The target is the HTH-type transcriptional regulator MT1864/Rv1816-like C-terminal domain-containing protein.

Target sequence: MARAGLDKNAVVERAAQLANEVGIDHIQLKTLAESLNIQPPSLYNHIRGLDDLHHELMLYGWRHMEERMLEAMGSSDGYAAWESVCWAFYRYATENPGVFSAMLWYNKYRDDETQSVTEELFTMCFKIASSLNISEENCNHLLRTFRAFLEGFSLLVNNNAFGHSLSVEESFDLSLKVMIAGMKELEGK

Starting minibinder sequence: SPGLSPEEQAYRRLFAAEFRRLVPELTEEEADAVMDFLGPALIRLARGELSDDETDELVEQVKGMFEMYIPDLDEAAAKAQAMVDFVQSQ

In silico complex, binder last:
Amino acid sequence: MARAGLDKNAVVERAAQLANEVGIDHIQLKTLAESLNIQPPSLYNHIRGLDDLHHELMLYGWRHMEERMLEAMGSSDGYAAWESVCWAFYRYATENPGVFSAMLWYNKYRDDETQSVTEELFTMCFKIASSLNISEENCNHLLRTFRAFLEGFSLLVNNNAFGHSLSVEESFDLSLKVMIAGMKELEGK
Amino acid sequence: SPGLSPEEQAYRRLFAAEFRRLVPELTEEEADAVMDFLGPALIRLARGELSDDETDELVEQVKGMFEMYIPDLDEAAAKAQAMVDFVQSQ
Repeated sequence: MARAGLDKNAVVERAAQLANEVGIDHIQLKTLAESLNIQPPSLYNHIRGLDDLHHELMLYGWRHMEERMLEAMGSSDGYAAWESVCWAFYRYATENPGVFSAMLWYNKYRDDETQSVTEELFTMCFKIASSLNISEENCNHLLRTFRAFLEGFSLLVNNNAFGHSLSVEESFDLSLKVMIAGMKELEGK
Repeated sequence: SPGLSPEEQAYRRLFAAEFRRLVPELTEEEADAVMDFLGPALIRLARGELSDDETDELVEQVKGMFEMYIPDLDEAAAKAQAMVDFVQSQ
């Protein structure tokens, strides 16, 4: 069936590519319309301004992050699943620096869709952690710890903040192994 | 246009012209397309039919449309308010 017109998903997908290429702070609605070969009023059907675009990019990032984490986990469980979702997070965040910076703004939004999308990803992570014979309270502390590590490390990578000649991916791998060893010490607690 | 009264057509032409004055890059065709999205609410505003909350929402909608053409966000916001003020003066 021939496609007629442009749908919102296609607009947001192109915006995500632009955000990753030029940075979230440098994306302009005029440039987005031009890249889609449409007139600016046609873009307004889908995106009602720059703040609306940032909101859609945030949702796009959270959904794609979860998808990549689920794919990486596959049928694995336990610490193997945990390691896989942490690696998927790192790879998505560093491969998609513009979208990733939009994802960090999720607390700015109070709508039901944002709450649902973000809660879904946190619930998935909590289910994996809680399966490791670790108390519910400590699972919630670990979610904070890993979020800080994953977000912080990825932001430093994206800003070229690691100046030493050591492989940054090797440092990430080492750090993740140290943290997982720490999780194992919490079993039964 | 079919479906619009002579008064509504006059408002539509007036508001399209004001959009083009505020954003010189707008073609006549693009300004007409802008009126497809914003014209009904702007006409209601000119008739005094919008609440204060609805007017604030319309300012944000006009701002979002100007952001399609005006990269400077302060300029887009100022011109959106100028457009709404113009309509309210009619």

All structures here are computed rather than measured, so read every effect on binding as a prediction.

The first step is Y69A, in helix 3 of the binder, where the tyrosine rests against target P40. The variant ranks far worse than the start, which remains the parent sequence. It cannot be placed on the target with confidence. An aromatic ring makes a good partner for a proline ring, and a lone methyl group probably leaves that surface uncovered.

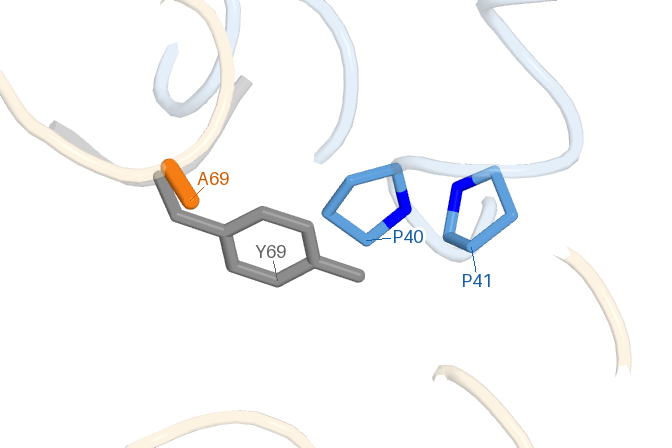
Y69A laid onto the parent's pose, with the old side chain in gray, the new one in orange and target P40 and P41 in blue. In every panel, a dashed line is a polar contact in that particular model; the description keeps to bonds found in a majority of the models.

In helix 2, F37Q replaces a phenylalanine that lies against target Y44 and N45. The edit is predicted to be tolerated, with about the same ranking, and is not carried forward. Glutamine keeps the contact with Y44 and forms a hydrogen bond to N45, so the polar interaction may roughly repay the loss of the ring.

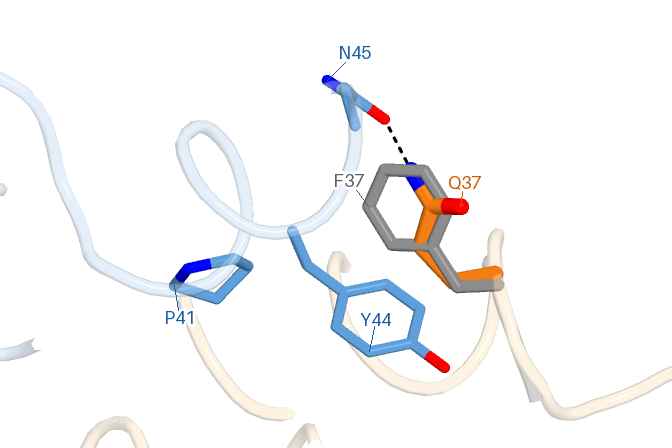
F37Q beside target P41, Y44 and N45.

Y69T puts a small, branched side chain in place of the tyrosine that covers target P40. The predicted effect is strongly negative, and no reliable binding mode emerges. Threonine has a hydroxyl too, but it probably lacks the reach and the flat face needed to cover the proline.

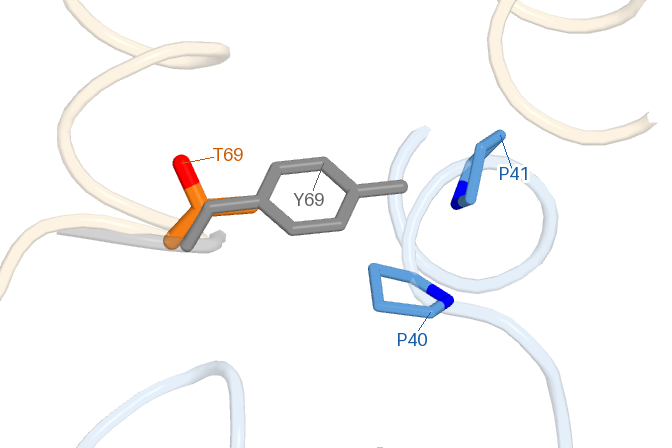
Y69T laid onto the parent's pose, with target P40 and P41.

The next step, G64P, changes a helix 3 glycine that only grazes target L29, Y44, R48 and G49. This variant ranks far worse, and its position on the target is uncertain. Proline has no amide hydrogen to donate within a helix, so it likely distorts the segment that carries much of the binder's interface.

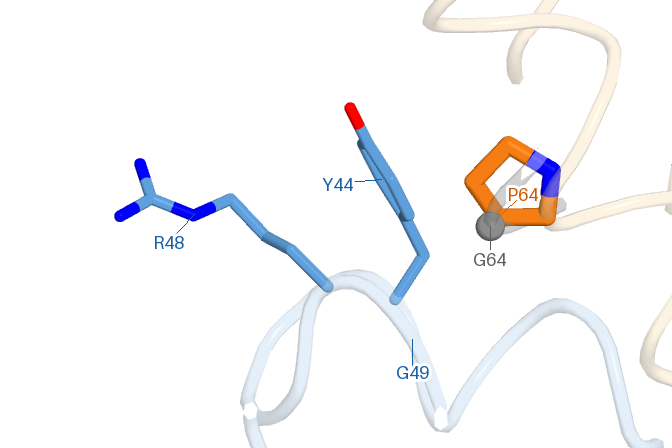
G64P with target Y44, R48 and G49.

One turn along, M68E alters a methionine nestled among target L29, P40, L43 and Y44. The edit is predicted to be severely damaging. There is no trustworthy pose to inspect, but these surroundings are largely nonpolar, and a carboxylate would presumably shed its water there for little in return.

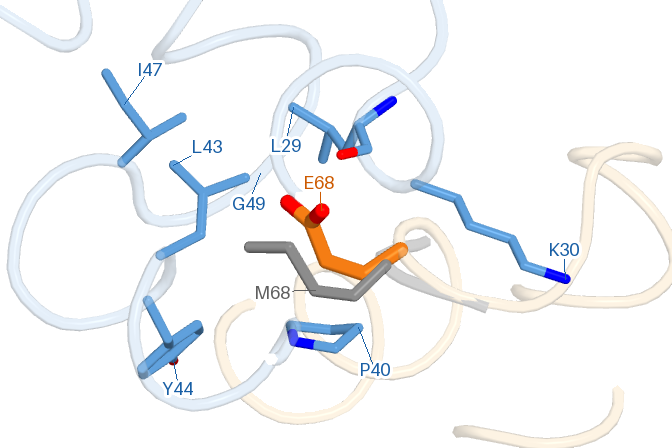
M68E laid onto the parent's pose, among target residues including L29, K30, P40, L43 and Y44.

F37W enlarges the binder ring that meets target Y44 and N45. It ranks worse than the parent sequence, and the model settles on no convincing arrangement of the complex. The indole may be too bulky for a site that accepts both phenylalanine and glutamine.

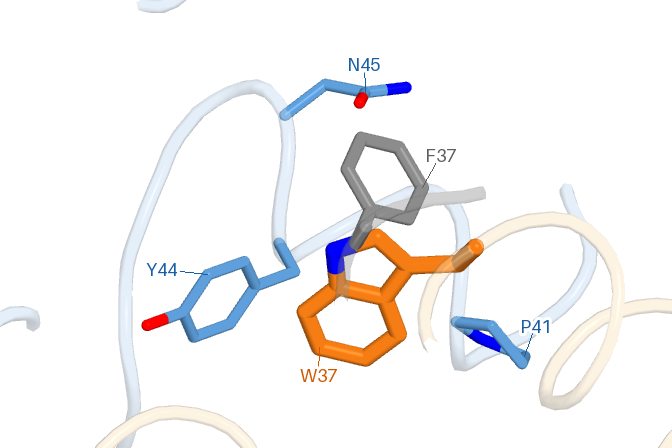
F37W next to target P41, Y44 and N45.

With Y69E, an acid takes the place of the tyrosine against target P40. The predicted effect is again strongly negative, and the docking is unreliable. Alanine, threonine and glutamate differ in size and charge, so their shared lack of a large aromatic face is the simplest explanation.

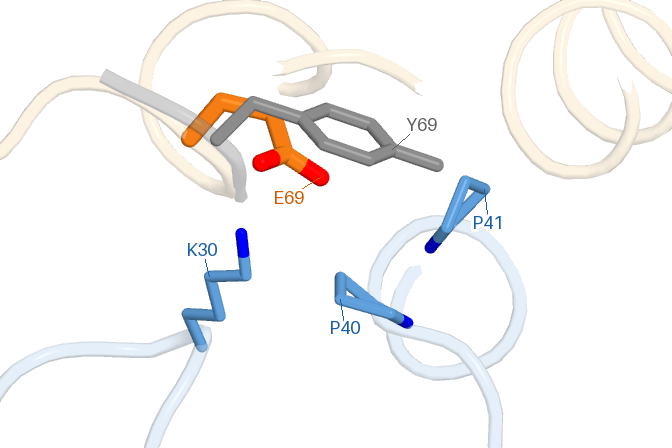
Y69E near target K30, P40 and P41.

E67M removes a helix 3 glutamate that hydrogen-bonds to the backbone of target L50. The variant ranks far worse, leaving the starting design as the parent sequence. No dependable pose is found. A carboxylate is a good acceptor for a backbone amide and methionine is a poor one, so the edit probably removes a polar anchor.

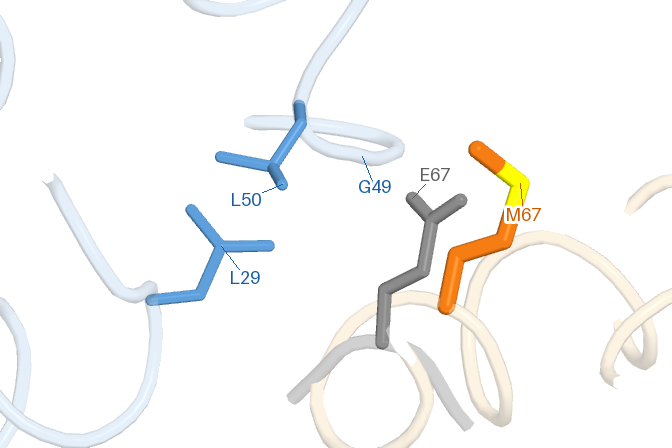
E67M with target L29, G49 and L50.

M68I puts a branched hydrocarbon where the binder's methionine contacts target L29, P40, L43 and Y44. The modelled interface improves, and the edit enters the parent sequence. Isoleucine keeps L29 and P40, gives up L43 and Y44, and now touches target K30, with which it also forms a backbone-to-backbone hydrogen bond. Elsewhere, binder E30 gains contact with target P40, while binder V34 and M65 reach target P41. The shorter, stiffer side chain may let both helices settle closer around the prolines.

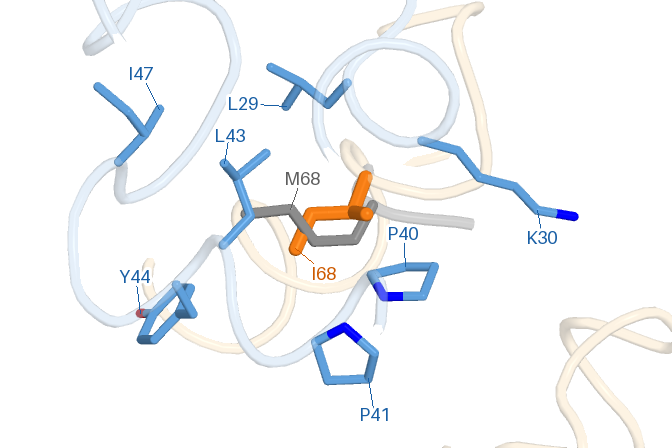
M68I among target residues including L29, K30, P40, L43 and Y44.

On this background, F37V trims the phenylalanine lying against target Y44 and N45. The predicted effect is neutral, and the parent sequence keeps its phenylalanine. Valine touches only Y44, and farther away binder P71 and L73 lose their respective contacts with target Q28 and L50. An aromatic ring appears dispensable at this position.

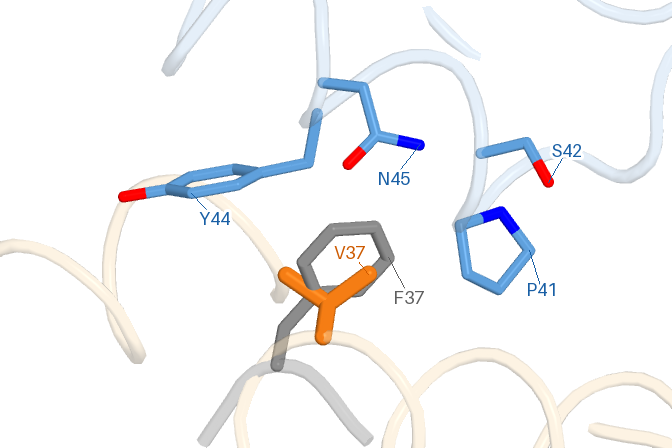
F37V beside target P41, S42, Y44 and N45.

L26M changes a binder loop residue that has no persistent contact with the target. The variant ranks better, so the parent sequence becomes L26M/M68I. Methionine makes no lasting target contact either, and binder I68 loses its packing against target K30. The contacts do not explain this gain.

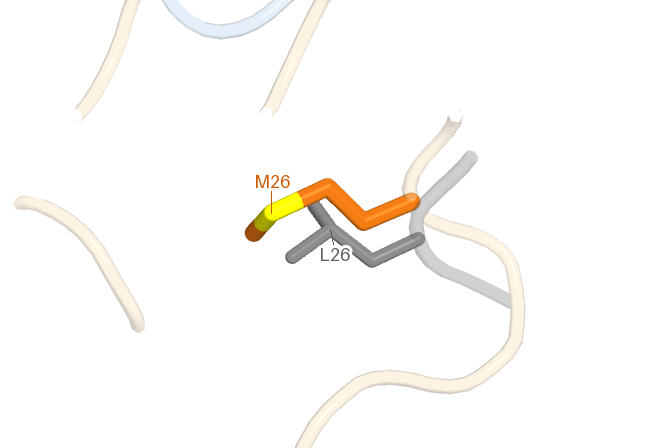
L26M, with no target residue near enough to be drawn.

G64Y introduces a large ring at the glycine, which in the current parent sequence just brushes target Y44, R48 and G49. The modelled interface deteriorates. The tyrosine contacts target L29, P41, L43, Y44, R48 and G49 and hydrogen-bonds to the backbone of P40, but the binder shifts. Binder E30 forms a salt bridge with target K30, and binder E57 gains a hydrogen bond to target Y44 and a salt bridge with R48. Meanwhile, binder E30 and V34 come away from the target's P40 and P41 patch. Making room for the ring seems to cost more than the new contacts repay.

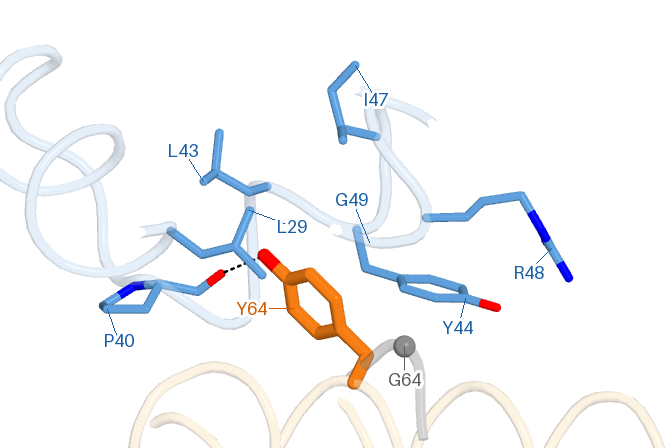
G64Y surrounded by target residues including L29, P40, L43, Y44 and R48.

G64W places an indole at the same glycine, lightly touching target Y44, R48 and G49. This edit is predicted to be damaging as well, and the glycine stays. Tryptophan lies against Y44 and R48, and binder Q61 gains packing and a hydrogen bond with target Y44. These additions do not account for the decline, though a bulky residue here may hinder the close approach of helix 3.

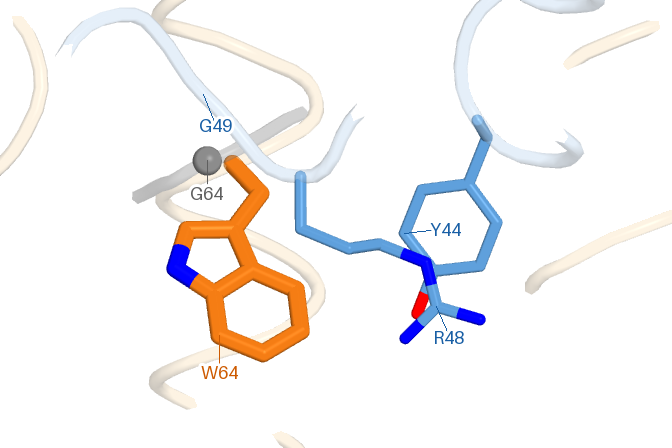
G64W with target Y44, R48 and G49.

F37I swaps the ring against target Y44 and N45 for a branched aliphatic side chain. The predicted effect is positive, and the edit joins L26M/M68I in the parent sequence. Isoleucine contacts Y44 alone, and binder I68 regains its packing against target K30. It may fill the space beside Y44 better than valine or glutamine while avoiding the bulk of the aromatics, although the other substitutions were made on different backgrounds.

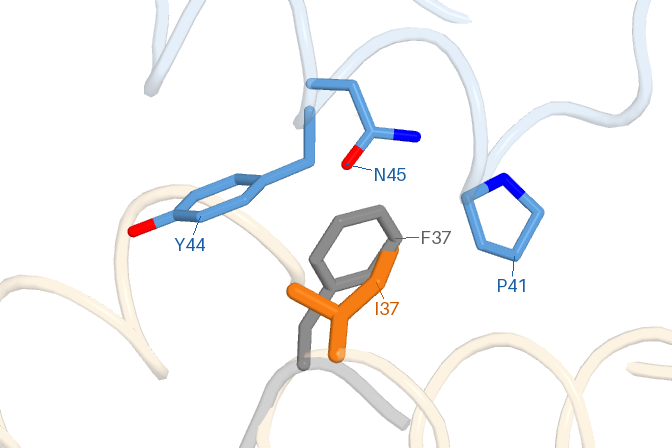
F37I beside target P41, Y44 and N45.

I68L moves the branch point of a side chain that now touches target L29, K30, P40 and Y44, at a residue whose backbone hydrogen-bonds to that of K30. The variant ranks worse, so isoleucine is retained. Leucine preserves the hydrogen bond but trades packing against K30 for target L43. Binder I37 gains target P41, and binder Q61 gains a backbone hydrogen bond to target Y44, while binder E30 loses target P40 and binder Y69 loses target P41. Like methionine, leucine reaches toward L43, which suggests that isoleucine's shape seats the binder better around the prolines.

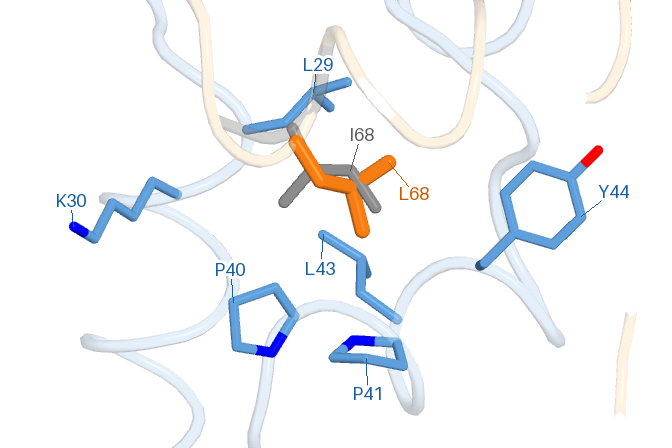
I68L among target L29, K30, P40, P41, L43 and Y44.

The best design overall is L26M/F37I/M68I, which ranks far better than the start and has a confidently predicted interface.

Final sequence: SPGLSPEEQAYRRLFAAEFRRLVPEMTEEEADAVMDILGPALIRLARGELSDDETDELVEQVKGMFEIYIPDLDEAAAKAQAMVDFVQSQ

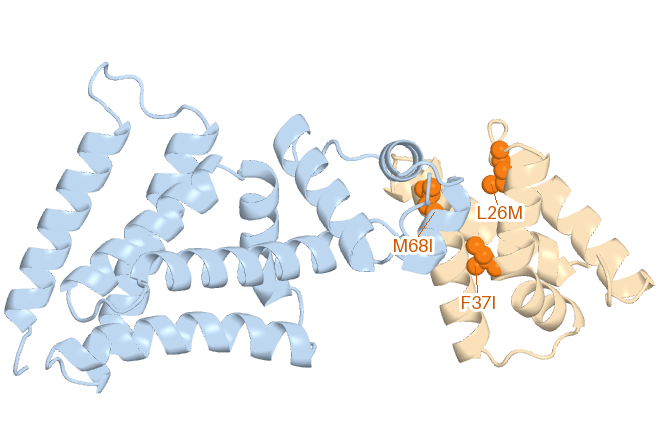
The whole final complex, with the target in pale blue, the binder in pale orange and the side chains of L26M/F37I/M68I as orange spheres.

The predictions favor a binder whose helices 2 and 3 fit closely around target L29, P40, P41 and Y44. On helix 3, that means isoleucine at 68, tyrosine at 69 against the prolines and target K30, glutamate at 67 for the backbone of target L50, and glycine at 64. On helix 2, position 37 is more forgiving, with isoleucine against target Y44 preferred. Methionine at binder position 26 is also favored, for no evident reason at the interface.

Other binder positions contribute modelled contacts, but their preferences are untested. E30, A33, V34 and M65 gather around target P41, and Q61 and M65 meet target Y44. At the edges, binder E25 forms a salt bridge with target K30, while binder E29, P71 and L73 touch target Q39, Q28 and L50, respectively.

In the binder, the predictions argue against small or acidic residues at 69, an acid at 68, methionine at 67, proline or large aromatics at 64, and tryptophan at 37. They favor side chains that preserve the snug fit over the target's prolines, even when a bulkier choice would add contacts.